The binder covers a patch of a bacterial antibiotic biosynthesis monooxygenase where helices lie beside strands and their connecting loops. This surface offers nonpolar side chains, exposed backbone groups and several positive charges.

Target sequence: MSITRINEFHAKDGRADDLRKFLTSVIPAIESSAGCQSCQLLQSLDDPTRLVVVETWESVEAHQTAVKSIPPNNFAEIMKMLAETPKSAYFRSCDGK

Starting minibinder, 90 residues: MSKMARALVEIAKWLLENRGKKSFEELLEIIADNLRRVVNGEEPSEDFKKAFEGLSREDARILLMAIDFRAQQVPKDYFYEVAKKLVENQ

Computed backbone of the complex, before any changes:
Amino acid sequence: MSITRINEFHAKDGRADDLRKFLTSVIPAIESSAGCQSCQLLQSLDDPTRLVVVETWESVEAHQTAVKSIPPNNFAEIMKMLAETPKSAYFRSCDGK
Amino acid sequence: MSKMARALVEIAKWLLENRGKKSFEELLEIIADNLRRVVNGEEPSEDFKKAFEGLSREDARILLMAIDFRAQQVPKDYFYEVAKKLVENQ
Repeated sequence: MSITRINEFHAKDGRADDLRKFLTSVIPAIESSAGCQSCQLLQSLDDPTRLVVVETWESVEAHQTAVKSIPPNNFAEIMKMLAETPKSAYFRSCDGK
Repeated sequence: MSKMARALVEIAKWLLENRGKKSFEELLEIIADNLRRVVNGEEPSEDFKKAFEGLSREDARILLMAIDFRAQQVPKDYFYEVAKKLVENQ
């Protein structure tokens, strides 16, 4: 049963374009991970410093396996652009879709 | 070795030394509180003074955020495995 992972990022003032470019550059690797079904980057119309990555995965385990393979450098690099710690969590569809 | 890399190794050593003495969540909170002190220009506790010596406020903020975010994504056993690796490779 597929699950959704939602990741919310808040860029520092003046860094929204840098964050958007960085996230855009990592999407192909996420999409090619075993068990990833989709990955979409969204930017808030109301506040361009807020970006969201919505991913769907075959299972929580598939997502965890993929995350364990991400180099620690990638986490440090993105943090340089952020005003605060990203928030992320797992979701399932409530309407069966 | 950079001050951030050294801080990470010393955090790893501290985490392994204290495994089982407190919950993983309590250990992470102690680490986070001490990094936050450096972010705020304050002195860390005695356990972390050497570990964070010379660490910039920005690098402490980066470490704090990276640790917090990773903790939202992987279970505690992964943290201990990474910590063992960091200590072995210094």

The binder meets this surface mainly through its fourth helix. Each step makes one or more swaps in the parent, meaning the best design so far. All structures and binding outcomes here come from computational prediction, not from measurement.

## Step 1: Position 69

What does Phe69→Val do in the binder's fourth helix? It is predicted to diminish binding sharply. The parent's ring rests against the target's Phe75, Met79 and Pro86, whereas the valine variant cannot be placed reliably on the target. Valine is also nonpolar, but probably too short to fill that space.

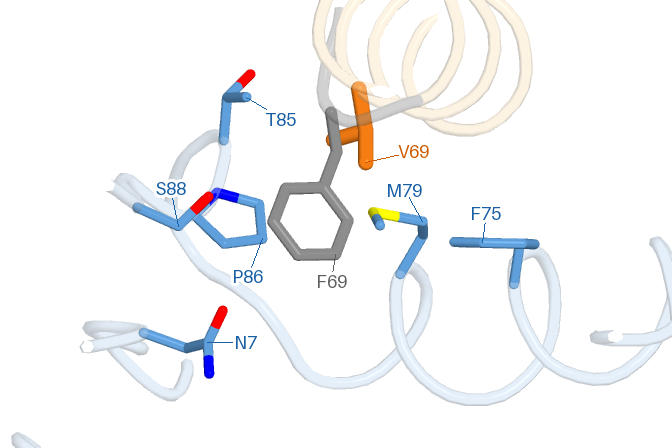
Phe69→Val, with the old side chain in gray, the new one in orange, and target residues including Phe75, Met79 and Pro86 in blue. Here and below, any dashes link polar atoms that lie close in one sampled model; a bond that most other predictions lack is treated as absent in the text.

## Step 2: Positions 69 and 70

How does Phe69→Leu/Arg70→Trp fare? The modelled interface deteriorates badly, leaving no dependable binding geometry. In the parent, Arg70 hydrogen-bonds to the backbone of target Ile70 and leans on target Phe75. Leucine may replace the neighboring ring poorly, or tryptophan may be too bulky; the pair cannot tell us which.

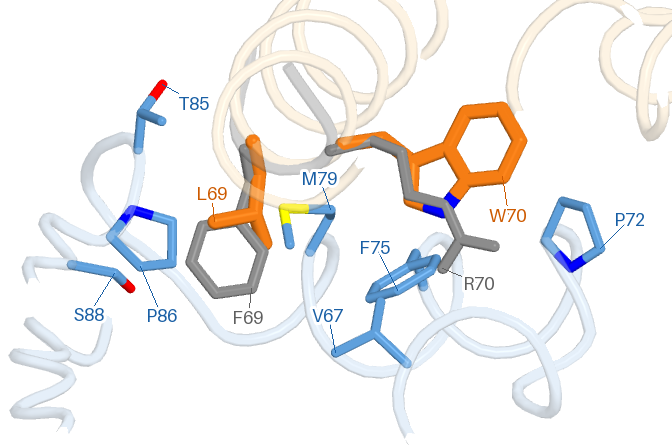
Phe69→Leu/Arg70→Trp beside target Pro72, Phe75, Met79 and Pro86.

## Step 3: Positions 47 and 70

What follows from Asp47→Glu/Arg70→Tyr? The design is predicted to bind more tightly and becomes the parent. Tyr70 gives up arginine's backbone hydrogen bond but lies against target Pro72 as well as Phe75, both good partners for an aromatic ring. Binder Gln73 also gains hydrogen bonds to target Arg5 and Ser88. Position 47, in the third helix, has no lasting target contact either way, so tyrosine is the likelier cause, though it is not tested alone.

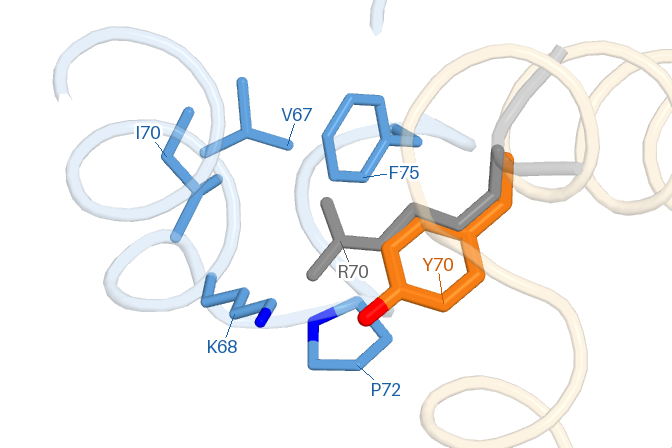
Arg70→Tyr with target Ile70, Pro72 and Phe75.

## Step 4: Position 66

What happens when Ala66→Leu enlarges a side chain on the fourth helix? This is expected to enhance affinity, and the swap is kept. Alanine touches only target Ala76, while leucine also reaches Phe75, plausibly burying more of the target's nonpolar surface.

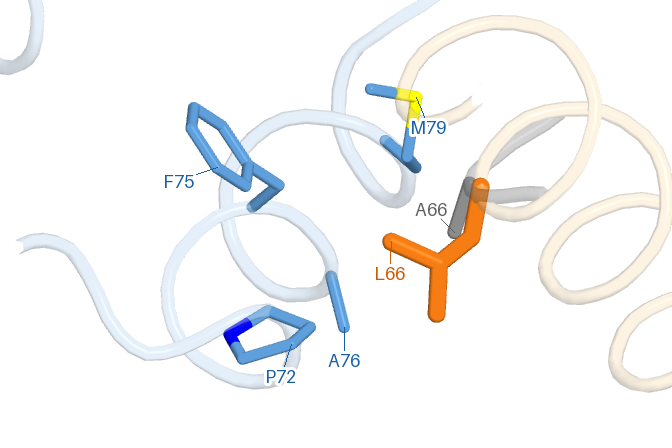
Ala66→Leu near target Phe75 and Ala76.

## Step 5: Positions 69 and 72

Where does Phe69→Val/Gln72→Ser lead? To a much poorer predicted binder, with no settled position on the target. The parent's Gln72 hydrogen-bonds to the backbone of target Pro86 and Ser88, and through its own backbone to Arg5. Serine has less reach, but valine alone does comparable damage in step 1, so serine's share is unknown.

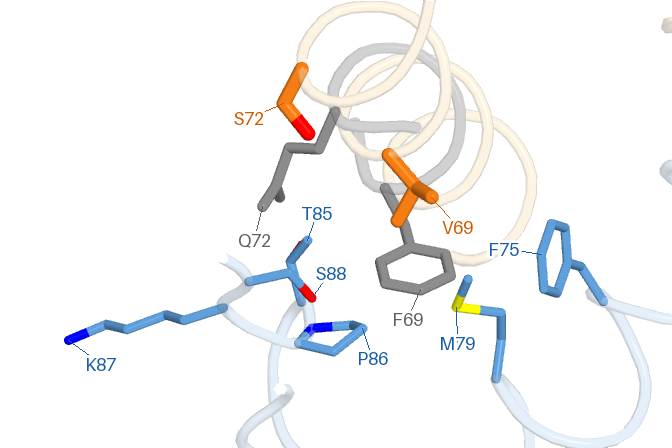
Phe69→Val/Gln72→Ser with target Phe75, Met79, Pro86 and Ser88.

## Step 6: Positions 65 and 72

And Met65→Glu/Gln72→Ser? This design is predicted to bind far more weakly, and no trustworthy complex emerges. Binder Met65 normally nestles against target Met79, Glu84 and Thr85. Glutamate would bring a charge near both a nonpolar side chain and another acid, a likely mismatch, although losing Gln72 may also matter.

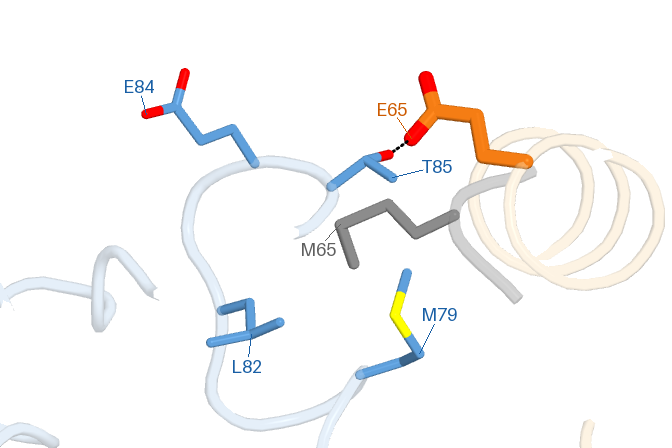
Met65→Glu among target Met79, Leu82, Glu84 and Thr85.

## Step 7: Position 69

What does exchanging one ring for another, Phe69→His, do? It is expected to reduce affinity greatly, and the binder's placement becomes uncertain. Histidine is flat, but smaller and more polar than phenylalanine. Taken with the valine result, this suggests that target Phe75, Met79 and Pro86 need a partner that is both large and nonpolar.

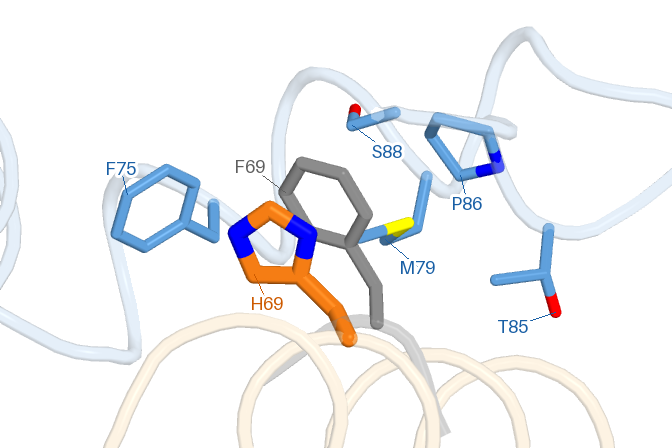
Phe69→His facing target Phe75, Met79 and Pro86.

## Step 8: Position 73

How does the complex respond to Gln73→His? The modelled interface deteriorates markedly. Glutamine, near the end of the fourth helix, hydrogen-bonds to target Arg5 and Ser88 and touches Val67. Histidine bonds to and rests against Arg5 but loses the other partners, perhaps because a rigid ring cannot span them. A new contact between binder Ile62 and target Met79 does not compensate.

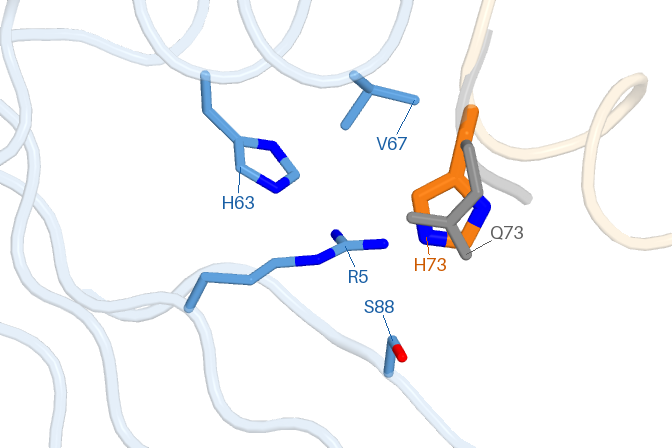
Gln73→His with target Arg5, Val67 and Ser88.

## Step 9: Position 58

What comes of removing a charge with Glu58→Gln? Binding is predicted to diminish steeply. Glutamate forms a salt bridge with target Lys12, which glutamine only grazes. Because the two side chains are similar in size, the lost charge is the probable cause. Binder Arg61 gains a hydrogen bond to the backbone of target Ala83, without making up the difference.

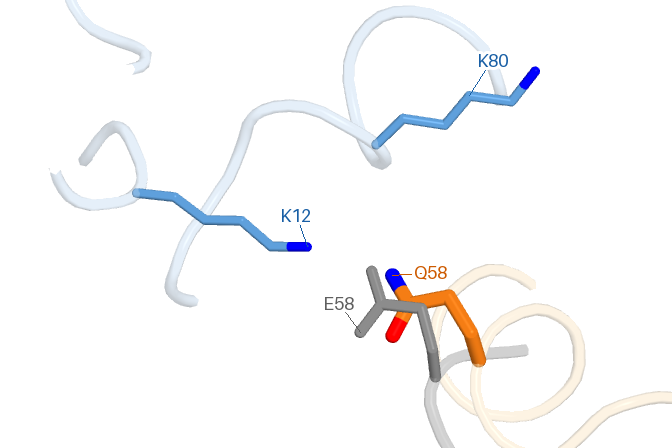
Glu58→Gln with target Lys12 and Lys80.

## Step 10: Position 62

What about adding a charge with Ile62→Glu? The swap is predicted to boost binding and is carried forward. Isoleucine simply lies against target Lys80; glutamate keeps that contact and adds a salt bridge. Lysine has a hydrocarbon stem and a positive tip, and glutamate appears to make use of both.

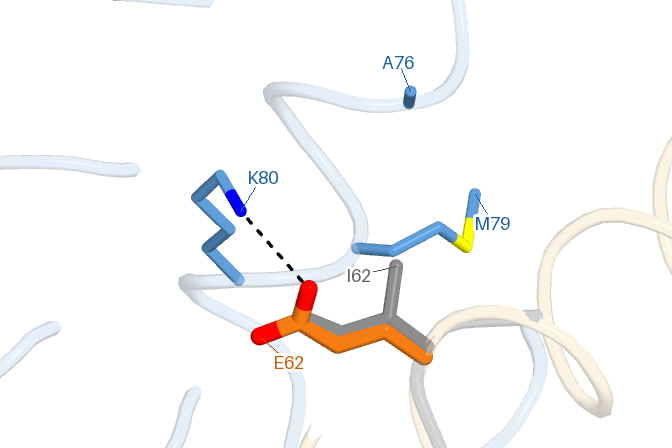
Ile62→Glu beside target Ala76, Met79 and Lys80.

## Step 11: Positions 68 and 76

How does Asp68→Leu/Lys76→Glu compare with the parent? It is a better predicted binder, and both swaps stay. Asp68 sits against target Thr85, which leucine merely brushes, and binder position 76, in the fifth helix, makes no persistent target contact before or after. The contacts do not explain the gain, and neither swap can be credited alone.

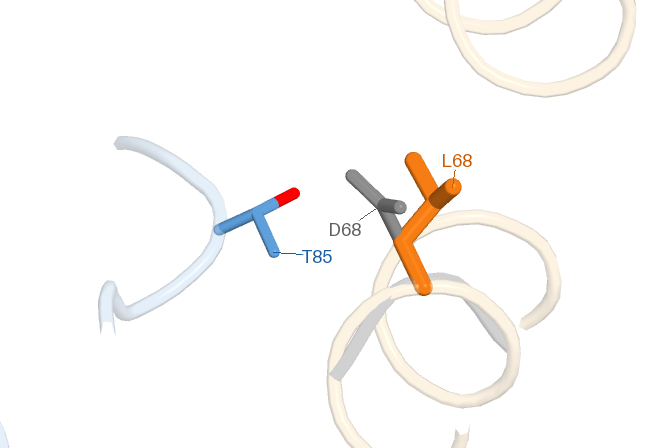
Asp68→Leu next to target Thr85.

## Step 12: Position 68

What does Leu68→Ala change? The design is predicted to bind more weakly, so leucine remains. Both side chains hardly reach target Thr85, and binder Phe69 even gains a contact with target Phe9. Leucine might support the binder's own fold, but the interface offers no clear reason.

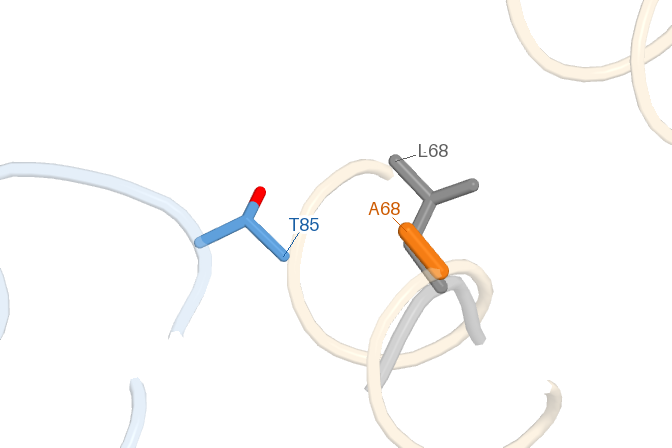
Leu68→Ala next to target Thr85.

## Step 13: Positions 65 and 69

What is the effect of Met65→Leu/Phe69→Val? The pair is expected to reduce affinity severely, with no convincing bound arrangement. In the parent, both residues press on target Met79, and Met65 also meets Leu82, Glu84 and Thr85. Valine could account for the whole loss, so this says little about leucine at position 65.

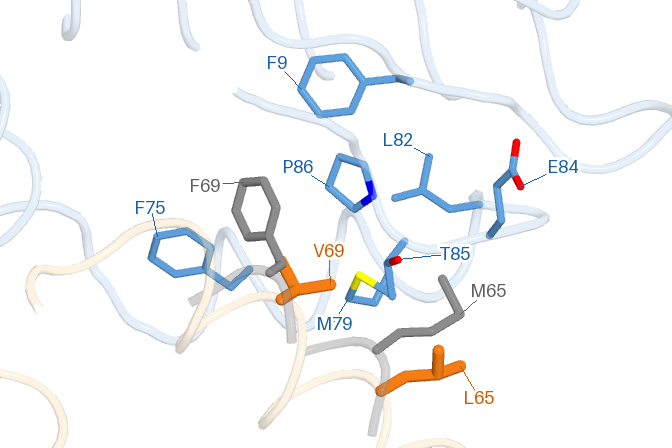
Met65→Leu/Phe69→Val with target Phe75, Met79, Leu82 and Pro86.

## Step 14: Positions 62 and 78

How does Glu62→Phe/Tyr78→Met turn out? It is a far poorer predicted binder, whose docking is unresolved. Phenylalanine cannot form Glu62's salt bridge to target Lys80. Methionine replaces a fifth-helix tyrosine that lies along target Lys68 and hydrogen-bonds to its backbone. Either change, or both, could be responsible.

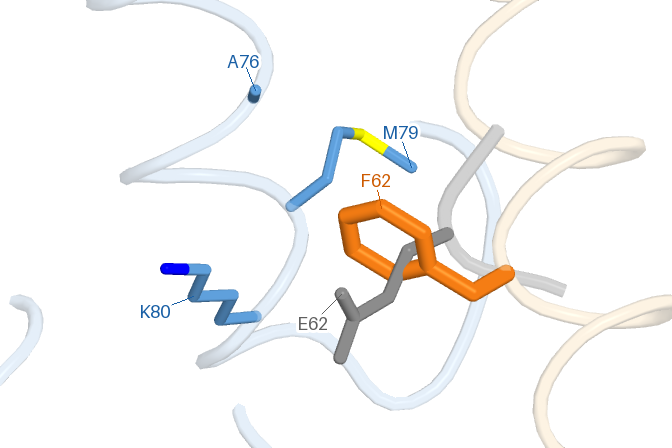
Glu62→Phe beside target Ala76, Met79 and Lys80.

## Step 15: Positions 58 and 78

What results from Glu58→Pro/Tyr78→Phe? The modelled interface deteriorates greatly. Pro58 loses the salt bridge to target Lys12, while Phe78 still touches target Lys68 but lacks the hydroxyl to bond with its backbone. Binder Glu62 also parts from target Lys80, and binder Arg61 loses its hydrogen bond to the backbone of Leu82. Proline may be disturbing the fourth helix, though its effect is not isolated.

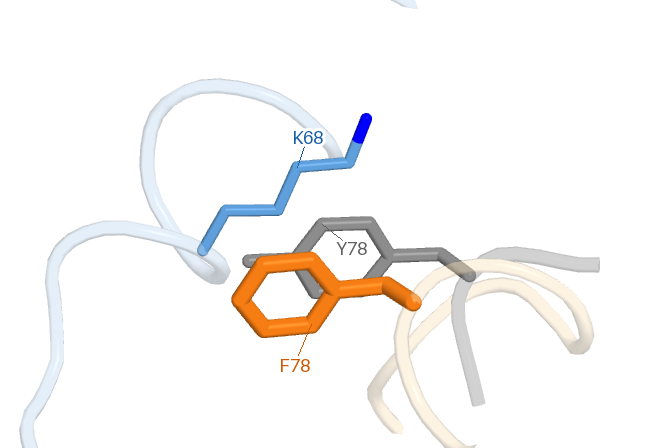
Tyr78→Phe alongside target Lys68.

## Step 16: Positions 35 and 75

What does Leu35→Phe/Pro75→Ser do outside the fourth helix? It is predicted to diminish binding, so the parent stands. Binder Pro75, in a loop, fits against target Gln64 and Lys68, and Leu35, in the second helix, skims Thr85. Neither replacement keeps a stable contact, although binder Phe69 picks up target Phe9. Losing proline's packing is a plausible cause, but the swaps are not separated.

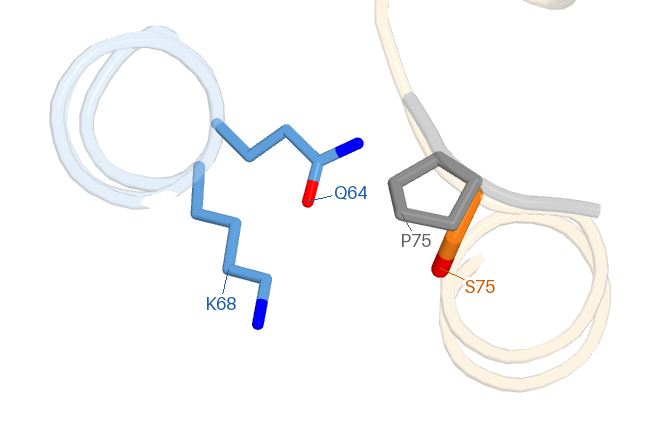
Pro75→Ser with target Gln64 and Lys68.

## The resulting design

The best design is the one from step 11, carrying Asp47→Glu/Ile62→Glu/Ala66→Leu/Asp68→Leu/Arg70→Tyr/Lys76→Glu. It is predicted to bind far more tightly than the start, with a confidently modelled interface.

Final sequence: MSKMARALVEIAKWLLENRGKKSFEELLEIIADNLRRVVNGEEPSEEFKKAFEGLSREDARELLMLILFYAQQVPEDYFYEVAKKLVENQ

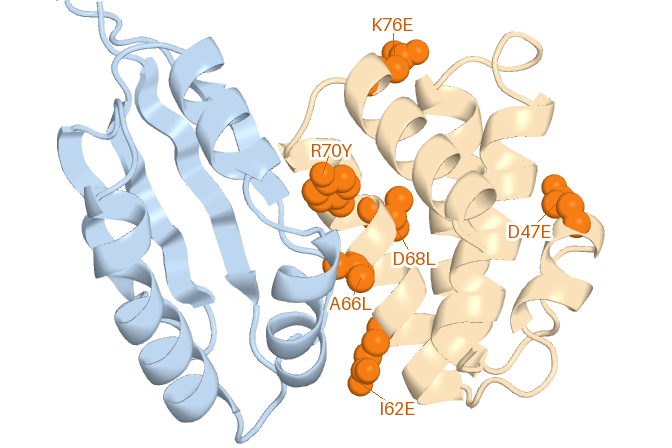
The whole final complex, with the target in pale blue, the binder in pale orange, and side chains that differ from the start as orange spheres.

## What this target wants

The predictions favor a helix that covers target Phe75 and Met79 with substantial nonpolar or aromatic side chains: Phe69 at the center, with Met65, Leu66 and Tyr70 around it. At one end, they favor glutamates at binder positions 58 and 62, paired with target Lys12 and Lys80. At the other, binder Gln72 and Gln73 hydrogen-bond to the target's strands, while Pro75 and Tyr78 rest against target Lys68. Leucine is preferred to alanine at binder position 68, despite little contact.

The clearest things to avoid, by these predictions, are a small or polar residue at binder position 69, histidine at 73 and loss of the charge at 58. Keeping Met65, Gln72, Pro75 and Tyr78 also looks prudent, though the evidence for each comes only from paired swaps.